Target, S-adenosylmethionine decarboxylase proenzyme: MTNALGRHVLLEFYGCPPETLTSTDYVEDVLVGAARVSNAHIVNHLFHQFLPYGVSGVVVIEESHYTIHTWPEHGYAAIDLFTCSDDVDVEVAIQYLKDHFKPSKIEKVEVDRGVNFKLEAV

Starting binder, an 88-residue minibinder: GEIVEMSERKRRARIALARMQRAAFVAAIIEGQKKERELRKKRKKNGDDDKLEEELKKIFREAFERALERAHKAQKEEHEELLKILLS

Computed backbone of the complex, before any changes:
């Protein structure tokens, strides 16, 4: 159940081709792209590469965020889609991410907002 | 890939991982903001500079990256334990 302030979706992407998860530039382009196609209004984006452990990054959206952490050696990505607006189409974001990271298996959990996060202070 | 529901054990591990990752990002952003404020105070005392905005962006990013790296190192073993569950 989503709370009155939005949705928070946690995704597990398994079986991604490692090359889709290794490049900081590519991972940033994909997550920024997912935010744009879902109608999110991007405030900032910050990405950092951890060798050999992959990429960690955040796309800051008005009062919310999308985040990703990748483990190319496992073909695995942990993706958080958090939005405060009904205008943001999270399902479109999920489809965009699937198309570009190409997981063979996805697991999802949706959590209540406000229990977990204060990134809006940015 | 088809979207499926997580087992309860994986669900708890994923929420724990998400909380750790958010805490690391929040801490890193706070450090970047602190360095920005310190730089802004210094520049006011020495007069305004037309390069201030570029220097603020740079000092924020550098402080953010250092803090995020510190958080990652501090969380490494717990990340590895949670990942064992998530990849099981």
């Amino acid at each position: 159940m989503t709370n009155a302030l939005g949705r928070h979706v946690l995704l597990e992407f398994y079986g991604c081709p490692p090359e889709t998860l290794t490049s900081t530039d590519y991972v940033e382009d994909v997550l920024v792209g997912a935010a744009r196609v879902s109608n999110a209004h991007i405030v900032n984006h910050l990405f950092h590469q951890f060798l050999p452990y992959g990429v960690s990054g955040v796309v800051v959206i008005e009062e919310s965020h999308y985040t990703i952490h990748t483990w190319p050696e496992h073909g695995y990505a942990a993706i958080d889609l958090f939005t405060c607006s009904d205008d943001v189409d999270v399902e479109v974001a999920i489809q965009y991410l699937k198309d570009h990271f190409k997981p063979s298996k996805i697991e999802k959990v949706e959590v209540d907002r406000g229990v977990n996060f204060k990134l809006e202070a940015v | 890939g088809e979207i499926v529901e997580m087992s309860e054990r994986k669900r708890r591990a994923r929420i724990a991982l998400a909380r750790m990752q958010r805490a690391a990002f929040v801490a890193a952003i706070i450090e970047g903001q602190k360095k920005e404020r310190e730089l802004r105070k210094k520049r006011k005392k020495n007069g305004d500079d037309d390069k201030l905005e570029e220097e603020l962006k740079k000092i924020f990013r550098e402080a953010f990256e250092r803090a995020l790296e510190r958080a990652h190192k501090a969380q490494k073993e717990e990340h590895e334990e949670l990942l064992k569950i998530l990849l099981s």

The site is mainly a face of target strands, with hydrophobic and aromatic residues such as Leu10, Leu46, Phe50 and Trp71 near the acidic Glu12 and Asp80. The binder lays two helices across it and pairs a short strand with target Ile106 to Lys108. All structures and binding effects here are model predictions, not experimental findings.

Each design applies swaps to the template, the best binder so far. Residues belong to the binder unless assigned to the target.

## Design 1

E5L+R14Q+L83M brings a large predicted loss. No reliable pose emerges, so only the old contacts are known. Arg14 forms salt bridges with target Glu12 and Asp80, which neutral glutamine cannot make, and Leu83 lies against target Trp71 and Tyr76. The responsible swap is unclear.

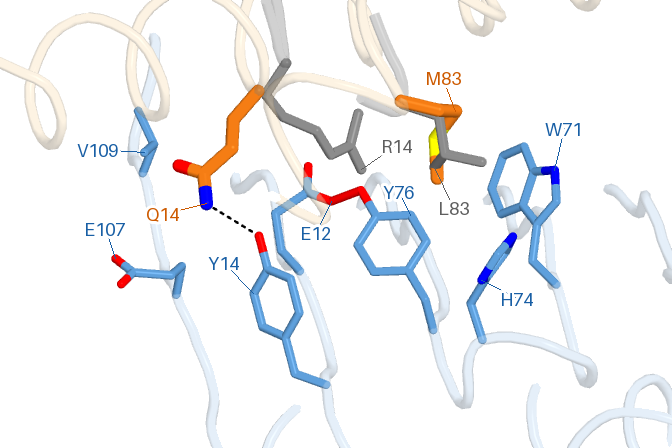
R14Q and L83M near target Glu12, Trp71 and Tyr76, with old side chains gray, new ones orange and target residues blue. The close-ups each come from a single predicted structure, whose polar contacts are dashed; the text goes by what most predictions agree on, which may be fewer bonds.

## Design 2

After K10R+F25L+Q33R+F64L, predicted binding deteriorates sharply. Phe25, in the first helix, covers target Ser56, Gly57, Val58 and Thr67, a patch the smaller leucine only grazes. Leu64 still meets target Leu46, but Arg33 loses a hydrogen bond and the binder shifts. The patch may need a broad ring.

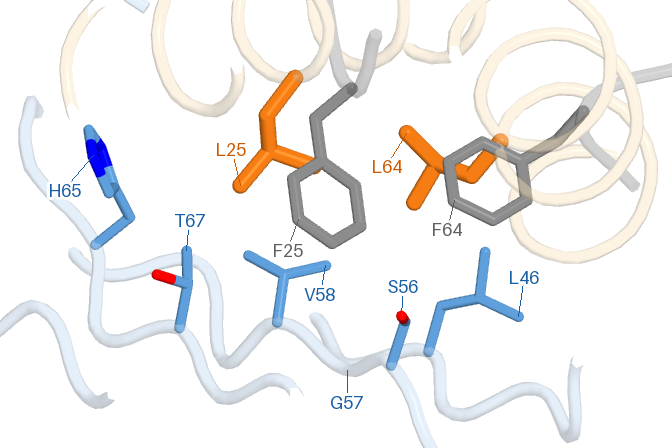
F25L and F64L beside target Leu46, Val58 and Thr67.

## Design 3

The K10R+R22Q+F60D+K76W variant is predicted to bind less well. Gln22 gives up arginine's contact with target Phe117. In the second helix, Asp60 hardly reaches target Leu46, and its charge is probably a poor substitute for a greasy ring. Trp76 finds no steady partner.

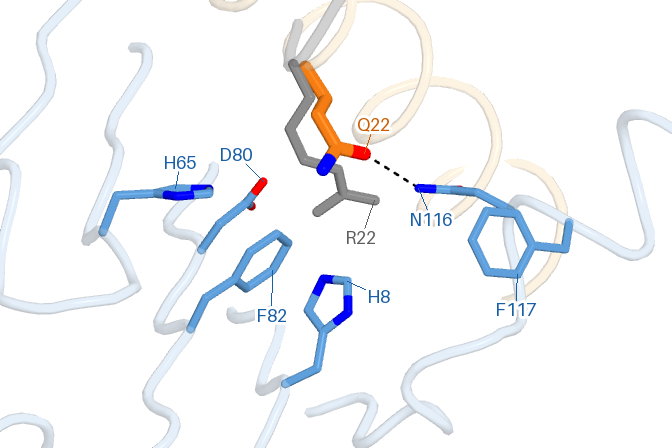
R22Q near target His65 and Phe117.

## Design 4

Should the binder carry L17M+F64P+E65V+L87V, its affinity is expected to fall. The shorter Val87 keeps target His74 and Tyr76 but loses target Tyr14. The other three positions retain their partners, although proline, lacking a backbone NH, may strain the second helix.

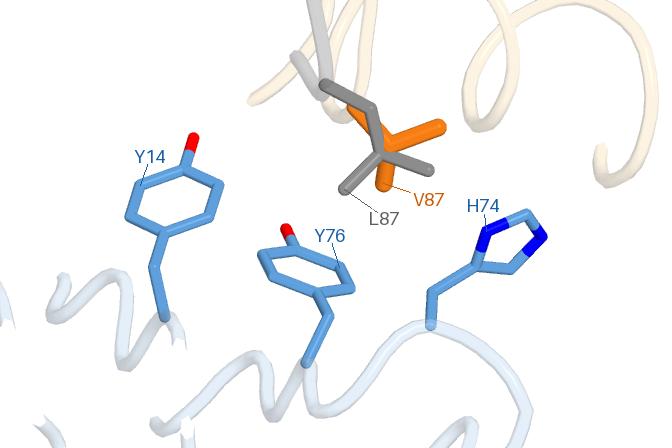
L87V beside target Tyr14, His74 and Tyr76.

## Design 5

F25Y+E65S+H72W gives a large predicted gain. Tyr25 adds hydrogen bonds to the backbone of target Gly57 and Ile68, and Ser65 adds one to target His48. Where His72 meets only target Phe50, tryptophan's double ring also reaches target His69 and Trp71, plausibly filling an aromatic cluster. No swap is isolated, and all three enter the new template.

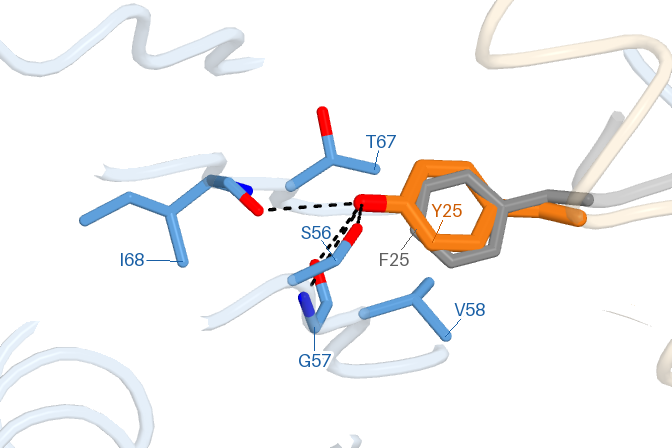
F25Y among target Gly57, Val58, Thr67 and Ile68.

## Design 6

With I3E+V4A+R11M+A18S, modelled binding remains comparable, and the template stays. Positions 3 and 4 release the target strand at Ile106 to Lys108. Meanwhile Met11 adds contact with target Phe117, and Ser18 hydrogen bonds to target Asp80. These gains may offset the loss, or the strand pairing may contribute little.

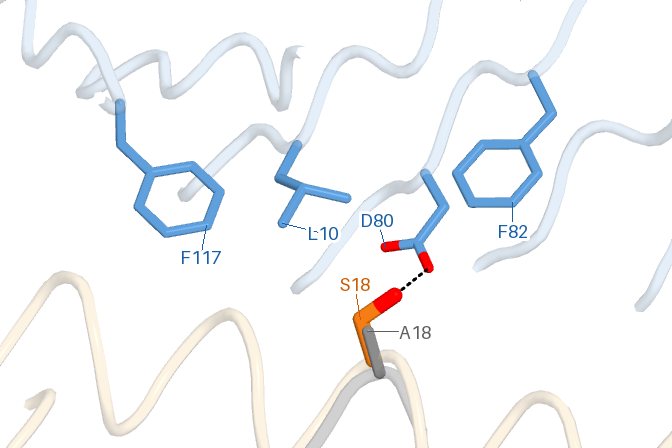
A18S near target Leu10 and Asp80.

## Design 7

The V4E+Q21R+Q33A variant is severely impaired in the model. Glu4 loses the backbone pairing with target Ile106 and Lys108, while Arg21 gains a salt bridge to target Asp80. Position 33 has no steady contact before or after. Since Design 6 tolerates losing the same pairing, the contacts leave this drop unexplained.

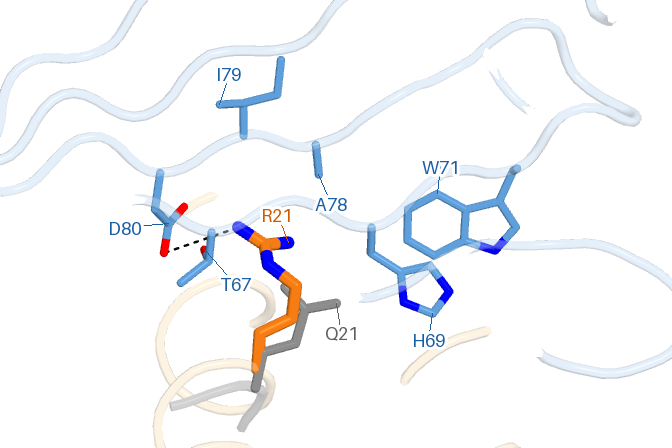
Q21R near target Ala78 and Asp80.

## Design 8

Given L17F+F64L+S65E, predicted affinity falls steeply, and no pose is dependable. The swaps remove the Phe64 ring from target Leu46 and the serine that bonds to target His48. They also enlarge position 17 near target Trp71. Any of these could contribute.

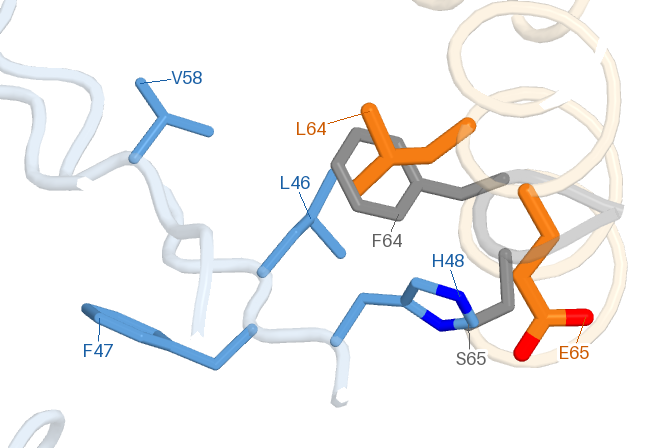
F64L and S65E beside target Leu46 and His48.

## Design 9

I3E+A18W+V26S produces a predicted loss. Trp18 extends alanine's contact with target Leu10 to target His8 and Asp80, but Glu3 leaves the target and Val4 unpairs. Ser26, like valine, only brushes target Leu119. A bulky ring beside a carboxylate may be a poor fit.

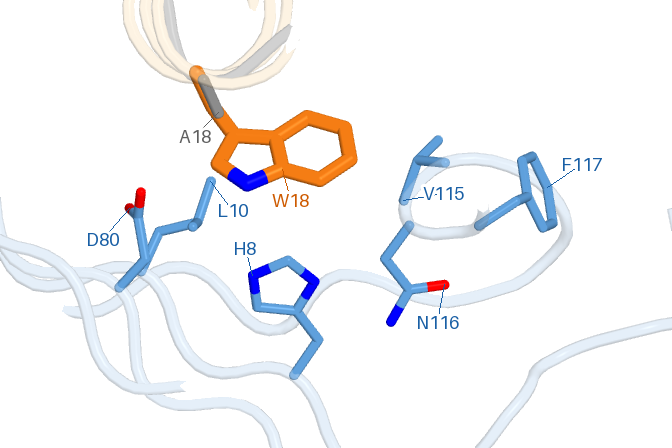
A18W near target His8, Leu10 and Asp80.

## Design 10

After M6N+R14W+L86W+L87I, computed binding worsens greatly. Asn6 abandons methionine's contacts with target Glu12 and Glu107 to Val109. Trp14 still touches target Leu10 and Glu12 but has no salt bridges, and Ile87 misses target Tyr14. Although Trp86 gains target Trp71 and Tyr76, the binder shifts, perhaps to accommodate the added bulk.

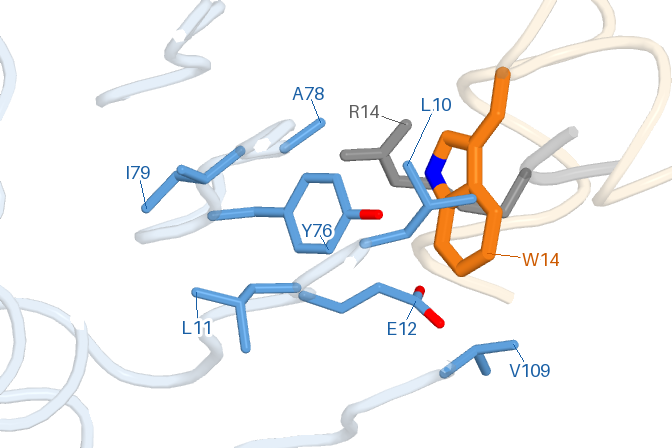
R14W near target Leu10, Glu12 and Val109.

## Design 11

The V4H+K10N+A18N variant is essentially unchanged in predicted binding and is not kept. His4 loses the strand pairing, and Asn10 the salt bridge to target Glu107. In a shifted pose, Asn18 hydrogen bonds to target His65 and Thr67, and Gln21 gains bonds too, possibly compensating.

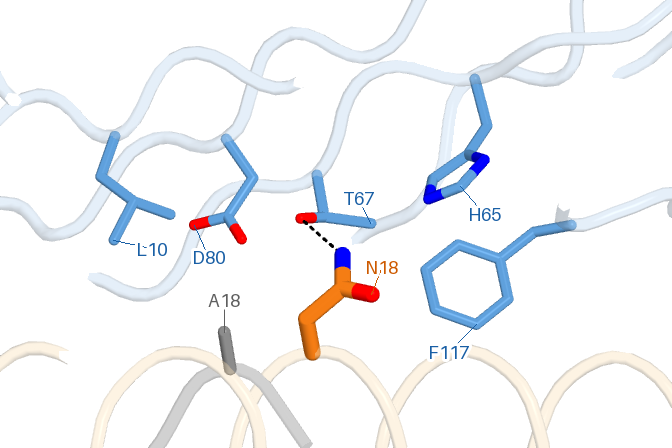
A18N near target His65, Thr67 and Asp80.

## Design 12

With V4A+L17V+F64L+E69D, affinity is expected to drop far, and the model finds no trustworthy pose. Glu69 hydrogen bonds to target His48 and rests on target Phe50, which the shorter aspartate may not reach. F64L again accompanies a large loss, though never alone.

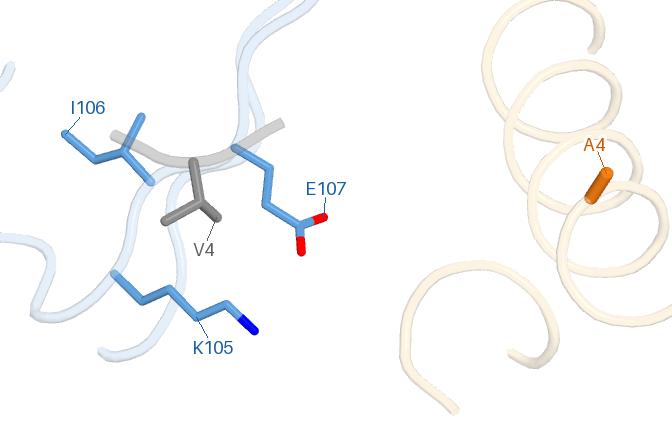
V4A near target Lys105, Ile106 and Glu107, with the variant laid onto the template's pose.

## Design 13

E2H+R22E+E69K+L83F causes a large predicted loss. Two charge reversals remove hydrogen bonds: Glu22 drops those to the backbone of target Phe117 and Lys118, and Lys69 drops the one to target His48. His2 loses its backbone bond to target Ile106. Phe83 gains target His74, apparently too little in return.

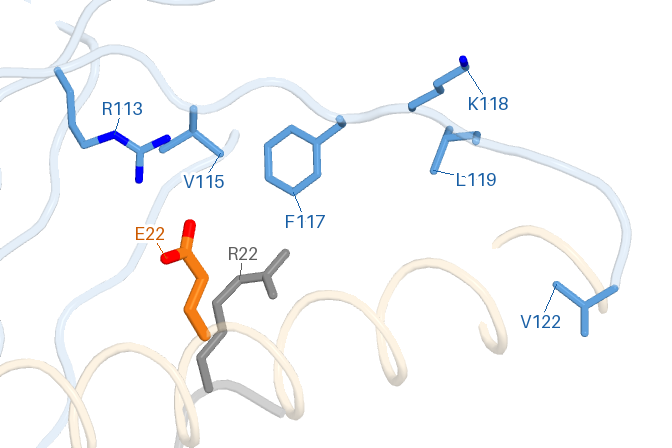
R22E near target Phe117 and Lys118.

## Design 14

Following I3E+R22K+F64M+L87M, predicted binding declines markedly. Lys22 keeps the positive charge but trades arginine's backbone hydrogen bonds for contact with target His65, and the short strand unpairs. Both methionines retain their predecessors' partners, though flexible chains may fit those surfaces less snugly.

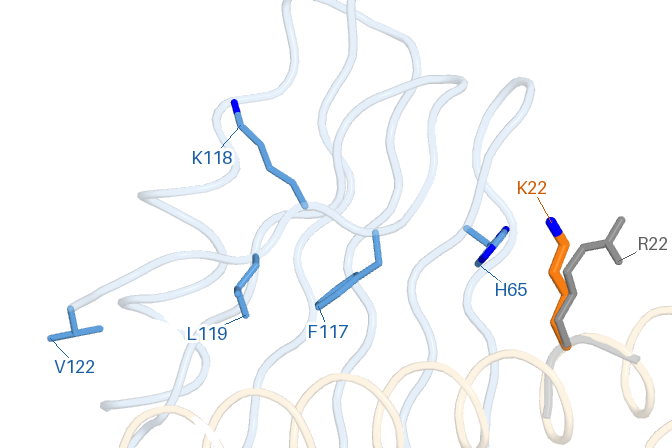
R22K near target His65, Phe117 and Lys118.

## Design 15

The E5R+R14Y+A18Q+R22K variant is predicted to be much weaker. Tyr14 preserves arginine's packing and its hydrogen bonds to the target backbone, but not its salt bridges. Gln18 bonds to target His65 and Asp80, while Lys22 again misses the target backbone. The pose shifts, possibly from crowding along the first helix.

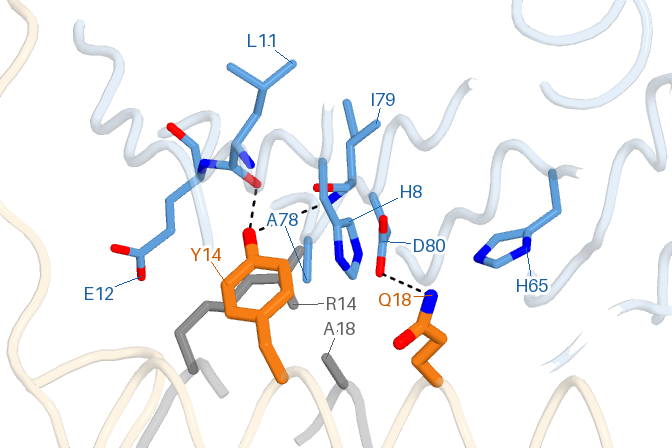
R14Y and A18Q near target Glu12, His65 and Asp80.

## Design 16

Should the binder carry R11Q+R14A+Y25F+Q33A, its predicted affinity rises. Gln11 keeps target Val109, and Phe25 covers its original patch without tyrosine's hydrogen bonds. Ala14 sheds both salt bridges, while Met6 and Ile15 gain contact with target Leu10. Those bridges therefore appear dispensable, and a small residue may let the helix settle, though no swap is tested alone. This becomes the template.

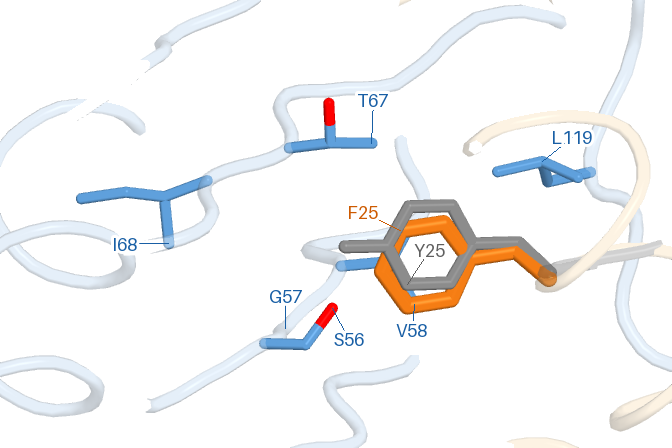
Y25F among target Ser56, Gly57, Val58 and Thr67.

## The resulting binder

Design 16 is the best overall, with a confidently modelled interface and far better predicted binding than the start. It carries R11Q+R14A+Q33A+E65S+H72W.

Final sequence: GEIVEMSERKQRAAIALARMQRAAFVAAIIEGAKKERELRKKRKKNGDDDKLEEELKKIFREAFSRALERAWKAQKEEHEELLKILLS

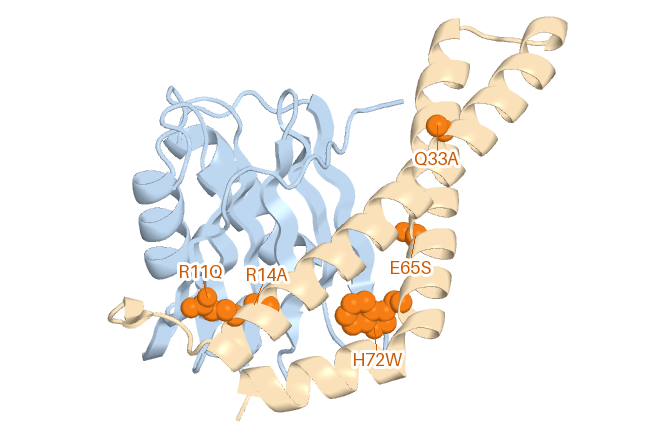
The whole final complex, with the target pale blue, the binder pale orange and side chains that differ from the start as orange spheres.

Because the swaps come in groups, each preference is an inference. Along the first helix, the predictions favor an aromatic ring at 25 over target Val58 and Thr67, arginine at 22, and alanine at 14, letting Met6 and Ile15 share target Leu10. Position 18 accepts small polar residues, and the short strand's pairing can be lost without a net penalty.

Along the second helix, they favor phenylalanines at 60 and 64 on target Leu46, hydrogen bonding from Ser65 and Glu69 to target His48, and Trp72 against target Phe50, His69 and Trp71. Leucines at 83 and 87 suit the aromatic patch around target Tyr76.

The predictions argue against large rings at 14 or 18, nonaromatic residues at 25 or 64, aspartate at 60, and replacing Arg22, Glu69 or Leu87.